Side-chain replacements in a minibinder against a VOC domain-containing protein

The target is a VOC domain-containing protein from Bacilli.

Target sequence: MKIKAQGVSEVVLEVNDMKRAVDFWSGQLGFPVVQQWGYQDNQFTEEANEIWATWLYVGGPTRLGLWLPRNFNNQQLVEKASSVSLWNGLFDEGGVHVHLALYIGIDQIEAAIHLLESHHIDNKIITRGIHKRVYFKDTENNVIEFYTQSMEEDYLSRLNPM

Starting binder sequence: LTPEEKKVAADAAKIRAIKDKAPEIIESGKQSEEAFQAILKDVKALEKEVTNGMQKHSLQILRGLVKAVIKGYQENDNPPGKAEWLKDRAAQ

Here is the predicted structure of the unmutated complex.
Amino acid sequence: MKIKAQGVSEVVLEVNDMKRAVDFWSGQLGFPVVQQWGYQDNQFTEEANEIWATWLYVGGPTRLGLWLPRNFNNQQLVEKASSVSLWNGLFDEGGVHVHLALYIGIDQIEAAIHLLESHHIDNKIITRGIHKRVYFKDTENNVIEFYTQSMEEDYLSRLNPM
Amino acid sequence: LTPEEKKVAADAAKIRAIKDKAPEIIESGKQSEEAFQAILKDVKALEKEVTNGMQKHSLQILRGLVKAVIKGYQENDNPPGKAEWLKDRAAQ
């Protein structure tokens, strides 16, 4: 018997400020909030006023979760040791290779870049042919990538360079 | 097919039918909070009947997207833009 996954159900990013993170991902970037949970009376519920978890829809079967740390009363912002300028999605640069990549259609990537720039979000663009990789940081300094090329297309292009 | 596989297939057809309602409303120019409230009711009803975990998860995503559109109408916050996610969802 082999494990057969049906896709990523969610990816969770820990956030130190729920409003700031939701304003970034949904308010600025436009990803729709599809669920929120609070914590009230020792239970998790949609009806609580203090939201500890937000889920955004990011395509396919996948939600992006924005969660407060487990210790809601003793939160610290920890800047991650990564830099957009040091990472291009390949193993030939220094820095920390930890990031989340979202597939963005070729016909939408220029609008996505414009949206990032309209909100003054620093970004780095790597172009190869018609495809782009766009790197930026979220509110927690997580490295985020918008990527237009499927893994199969990228692999095949490296085997048979044009 | 097993009885479980037959149910999954039947439920997939029902999910497809619900997904297609938002594009139909948008293309017909009949968008309203009431139209999306009707879709929300259908999603919630089917969510209670579906037993397959991936189908239930798919319906939960759909419910969230429809609720976001409804909230857009209630708060006068770009309901057409929010409805585009439902069109995109239906296209997959």
């Amino acid at each position: 018997m082999k494990i057969k996954a049906q896709g990523v159900s969610e990816v969770v990013l820990e956030v130190n400020d729920m409003k700031r993170a939701v304003d970034f991902w949904s308010g600025q970037l436009g990803f729709p909030v599809v669920q929120q949970w609070g914590y009230q009376d020792n239970q998790f519920t949609e009806e609580a006023n203090e939201i500890w978890a937000t889920w955004l829809y990011v395509g396919g079967p996948t939600r992006l979760g924005l969660w407060l740390p487990r210790n809601f009363n003793n939160q610290q912002l920890v800047e991650k040791a990564s830099s957009v300028s040091l990472w291009n999605g390949l193993f030939d640069e220094g820095g920390v290779h930890v990031h989340l990549a979202l597939y963005i259609g070729i016909d939408q990537i220029e609008a996505a870049i414009h949206l990032l720039e309209s909100h003054h979000i620093d970004n780095k663009i790597i172009t190869r042919g018609i495809h782009k990789r766009v790197y930026f940081k979220d509110t927690e300094n997580n490295v985020i990538e918008f990527y237009t090329q499927s893994m199969e297309e990228d692999y095949l292009s490296r085997l048979n360079p044009m | 097919l097993t009885p479980e596989e037959k149910k999954v297939a039947a439920d997939a057809a029902k999910i497809r039918a619900i997904k297609d309602k938002a594009p139909e409303i948008i293309e017909s120019g009949k968008q309203s909070e009431e139209a999306f409230q009707a879709i929300l009711k259908d999603v919630k009803a089917l969510e209670k009947e579906v037993t397959n975990g991936m189908q239930k998860h798919s319906l939960q995503i759909l419910r969230g997207l429809v609720k976001a559109v409804i909230k857009g109408y209630q708060e006068n916050d770009n309901p057409p833009g929010k409805a585009e996610w439902l069109k995109d969802r239906a296209a997959q």

All structures and outcomes described here are computed predictions rather than measurements, and real binding may differ.

The first mutant carries S28G, in helix 1 of the binder, where Ser28 has no lasting contact with the target. Predicted binding is essentially unchanged. Gly28 does not engage the target either. Glycine usually costs a helix some stability, but any such cost does not show here, and the starting design remains the parent sequence.

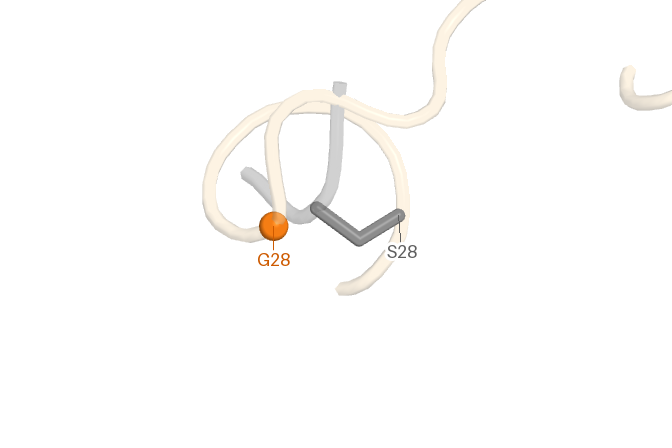
S28G, with the old side chain in gray and the new in orange; target residues, blue in the close-ups, are too distant to appear here. Here and below, any dashes link polar atoms that lie close in one sampled model; some don't hold up in repeat predictions, and the text doesn't count them.

In helix 2, Q37E replaces the binder's Gln37, which also lacks a regular partner on the target. Predicted affinity holds about level. Glu37 puts a negative charge on a side chain of nearly the same shape and forms no consistent contact, so the charge probably lies too far from the target to matter. Gln37 stays.

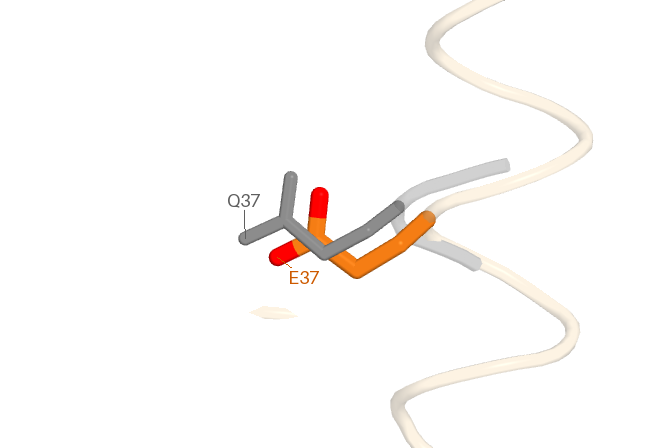
Q37E, with no target residue near enough to be shown.

A68L enlarges Ala68, a residue of binder helix 3 that grazes the target's Val33. The mutant is neither a better nor a poorer predicted binder. Leu68 makes only a glancing contact, now with target Pro32, which suggests that its extra carbons bury little additional surface. The replacement is not carried forward.

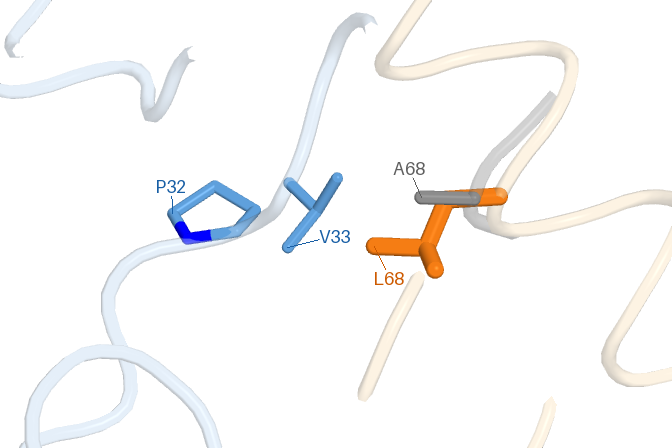
A68L beside the target's Pro32 and Val33.

R89D reverses a charge in helix 4. The binder's Arg89 lies against target Tyr57 and forms hydrogen bonds with that tyrosine and with the backbone of target Gly60. Predicted binding is weaker. The mutant cannot be placed reliably on the target, so the contacts of Asp89 are unknown. A likely explanation is that aspartate is too short to cover the tyrosine and brings a carboxylate that is costly to shield from water. The parent sequence keeps Arg89.

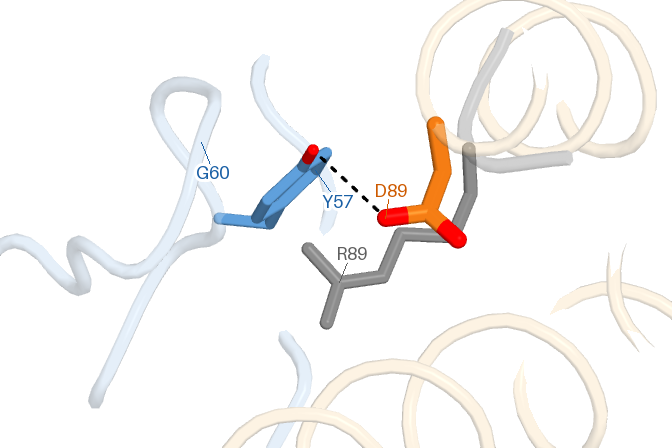
R89D, shown with Tyr57 and Gly60 of the target.

R63K exchanges one positive residue for another in helix 3, where the binder's Arg63 just reaches target Glu46. There is no appreciable change in predicted affinity. Lys63 has no persistent contact with the target, so the arginine's brush with the glutamate seems to be worth little. The parent sequence is left as it is.

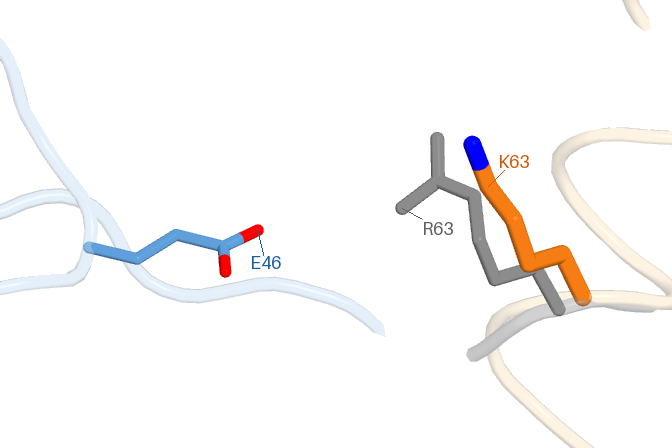
The binder's R63K replacement near target Glu46.

R89F puts an aromatic ring in place of the binder's Arg89, the residue that rests on target Tyr57 and hydrogen bonds to it and to the Gly60 backbone. Predicted affinity rises, and R89F enters the parent sequence. Phe89 still lies against Tyr57, although its side chain can form neither hydrogen bond. Covering the tyrosine therefore appears to matter more than those polar links. A flat, nonpolar ring can do so with less loss of flexibility than arginine, and with no charge to pull out of water.

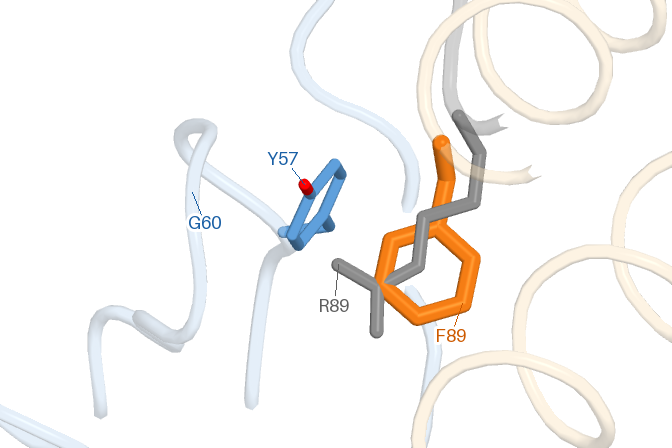
R89F alongside target residues Tyr57 and Gly60.

I61W changes the binder's Ile61, in helix 3, which sits against Tyr57, Pro61 and Arg63 of the target. This mutant is a far poorer predicted binder and is set aside. No dependable bound arrangement emerges from which to read new contacts. The probable cause is crowding, since tryptophan is much larger than isoleucine and could hold the helix away from the target if that space cannot widen.

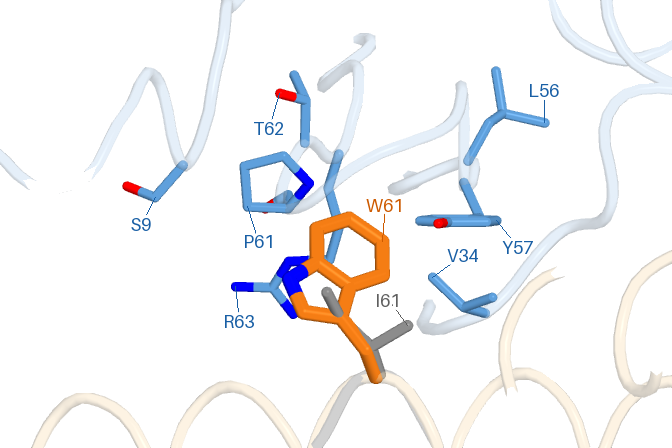
I61W laid onto the parent's pose, among target residues that include Tyr57, Pro61, Thr62 and Arg63.

With F89M, a flexible, sulfur-containing chain replaces the binder's Phe89 ring, which lies against target Tyr57. Predicted affinity falls, so Phe89 is retained. Met89 only skims the tyrosine. Being nonpolar is apparently not enough at this position. Taken with the arginine and aspartate results, this points to a preference for a broad, uncharged aromatic surface next to Tyr57.

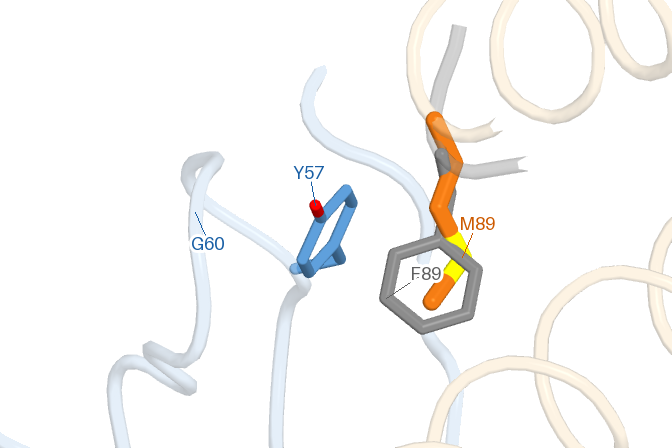
F89M, with the target's Tyr57 and Gly60 drawn.

K67Q replaces Lys67 of binder helix 3, which forms a salt bridge with target Glu46. Predicted binding is stronger, and Gln67 joins Phe89 in the parent sequence. The salt bridge is gone, and the glutamine makes just a faint contact with target Val34, so the contacts do not account for the gain. Exposed salt bridges often contribute little because water competes for both charges, which may be why this one is dispensable.

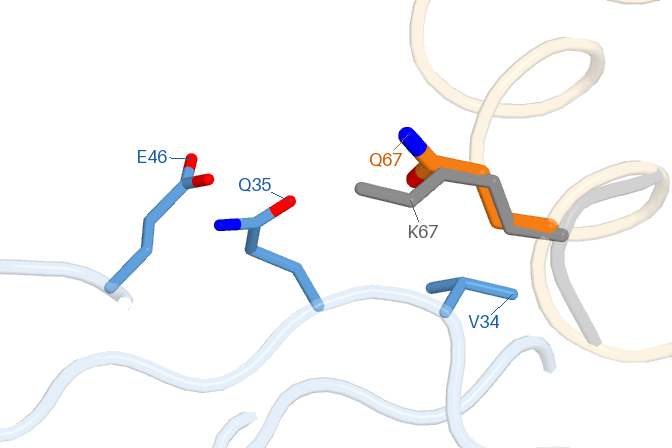
K67Q in the neighborhood of target Val34, Gln35 and Glu46.

L65P also lies in helix 3, where the binder's Leu65 nestles against the target's Pro32, Val34 and Tyr57. Predicted affinity falls steeply, and Leu65 stays. The mutant's position on the target is too uncertain to assign contacts. Proline lacks the amide hydrogen needed for helical hydrogen bonding and cannot reach as far as leucine, so it may both distort the helix and uncover a hydrophobic patch. This one replacement cannot separate the two effects.

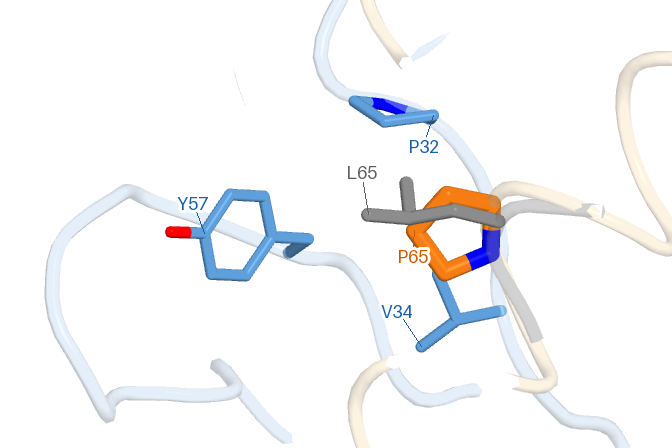
L65P superimposed on the parent's pose, with target Pro32, Val34 and Tyr57.

A68Y introduces tyrosine at the binder's Ala68, whose methyl group has only a marginal contact with target Val33. The result is a better predicted binder, and Tyr68 is carried forward with Gln67 and Phe89. The tyrosine settles against target Pro32. Aromatic rings pair well with proline, whose ring hydrogens interact favorably with an aromatic face. That could explain why tyrosine helps where leucine, tried in an earlier parent sequence, makes no difference.

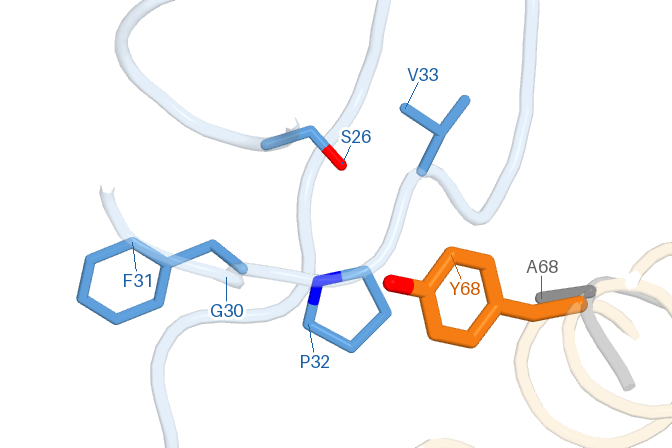
A68Y with target Ser26 and the loop from Gly30 to Val33.

Y68I exchanges the binder's Tyr68, resting on target Pro32, for a branched aliphatic residue. Predicted binding is much weaker, and the parent sequence keeps its tyrosine. Ile68 still lies against Pro32, and contacts even appear elsewhere: binder His57 hydrogen bonds to the backbone of target Ser9 and leans on target Arg63, while the binder's own Arg63 hydrogen bonds to target Gln35. These contacts do not explain so large a loss. Isoleucine may suffer from lacking an aromatic face and from branching close to the helix backbone. Either way, added contacts are no guarantee of higher predicted affinity.

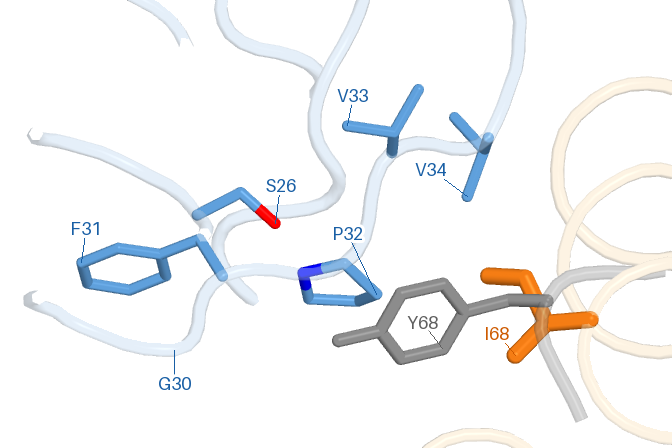
Y68I with target Ser26 and the stretch from Gly30 to Val34, including Pro32.

I61V removes one carbon from the binder's Ile61, which touches the target's Tyr57, Pro61 and Arg63. The mutant is a poorer predicted binder, so Ile61 remains. Val61 keeps the contacts with Tyr57 and Arg63 but no longer rests on Pro61, presumably leaving a small gap. Since predicted binding suffers with both valine and tryptophan, the site seems to need a side chain close to isoleucine in size.

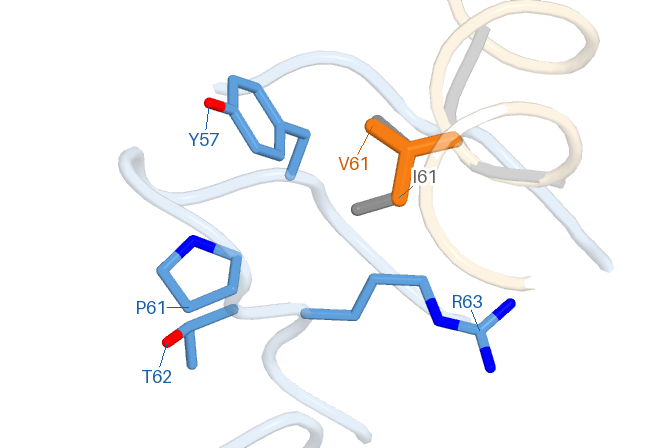
I61V facing Tyr57, Pro61, Thr62 and Arg63 of the target.

M54K places a positive charge at Met54 of binder helix 3, which lies along target Gln6. Predicted affinity stays about the same, and the replacement is not adopted. Lys54 lies along Gln6 as well. Its long hydrocarbon stem can plausibly stand in for methionine while the charged tip remains in water.

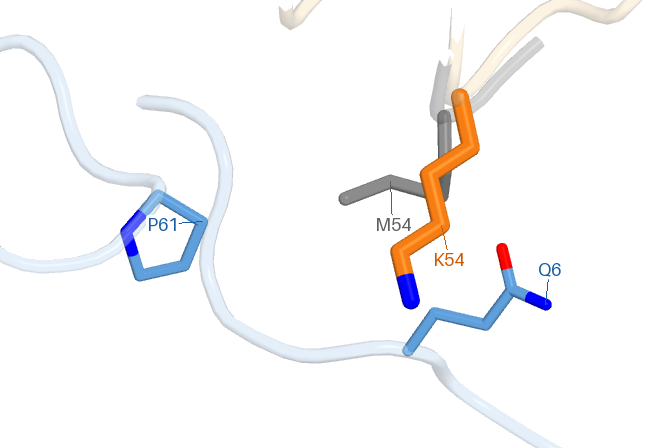
M54K next to the target's Gln6 and Pro61.

M54G removes the side chain of the binder's Met54 altogether, taking it away from target Gln6. Predicted binding is again comparable to that of the parent sequence, which keeps Met54. Gly54 has only a trace of contact with Gln6. As methionine, lysine and glycine all fare alike, this contact probably contributes little, even though it is visible in the modelled structure.

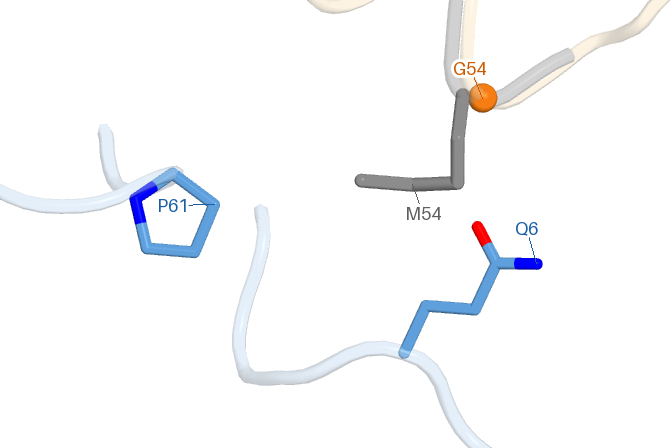
M54G, shown with target residues Gln6 and Pro61.

The best design overall combines K67Q, A68Y and R89F. It is a far better predicted binder than the starting design, and its interface is modelled with confidence.

Final binder sequence: LTPEEKKVAADAAKIRAIKDKAPEIIESGKQSEEAFQAILKDVKALEKEVTNGMQKHSLQILRGLVQYVIKGYQENDNPPGKAEWLKDFAAQ

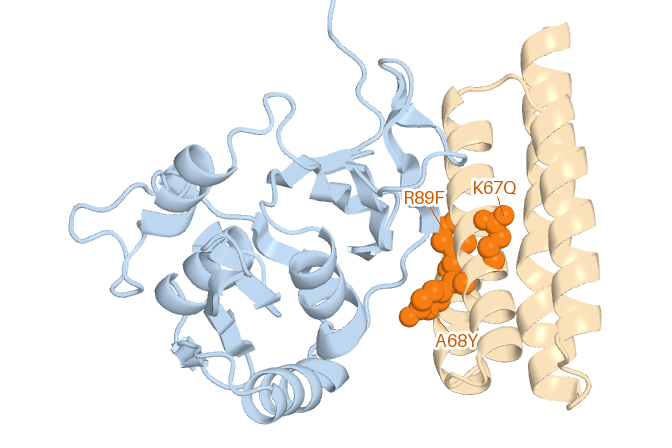
The whole final complex, with the target in pale blue, the binder in pale orange and the side chains changed by K67Q, A68Y and R89F as orange spheres.

The predictions favor a binder that uses helices 3 and 4 to cover the target's Tyr57 and the loop prolines Pro32 and Pro61 with closely fitting, largely nonpolar side chains. Target Tyr57 is the hub, touched by the binder's Ile61, Leu65, Trp85 and Phe89. Among the residues tried, the preferred ones are isoleucine at binder position 61, leucine at 65, and aromatic rings at 68 and 89, with tyrosine against target Pro32 and phenylalanine against target Tyr57. At binder position 67, neutral glutamine is favored over a lysine paired with target Glu46.

Other binder residues contribute contacts in the final model but are never varied, so their requirements are untested. Trp85 also lies against target Phe31 and Pro32 and hydrogen bonds to the Gly30 backbone. His57 rests on target Ser9 and hydrogen bonds to the Pro61 backbone, and Gln92 hydrogen bonds to target Tyr57 while touching Gly60. Binder positions 28, 37, 54 and 63 tolerate the replacements tried, without gain. The predictions argue most strongly against tryptophan at 61, proline at 65 and isoleucine at 68, and also against shortening Ile61 to valine or placing aspartate or methionine at 89.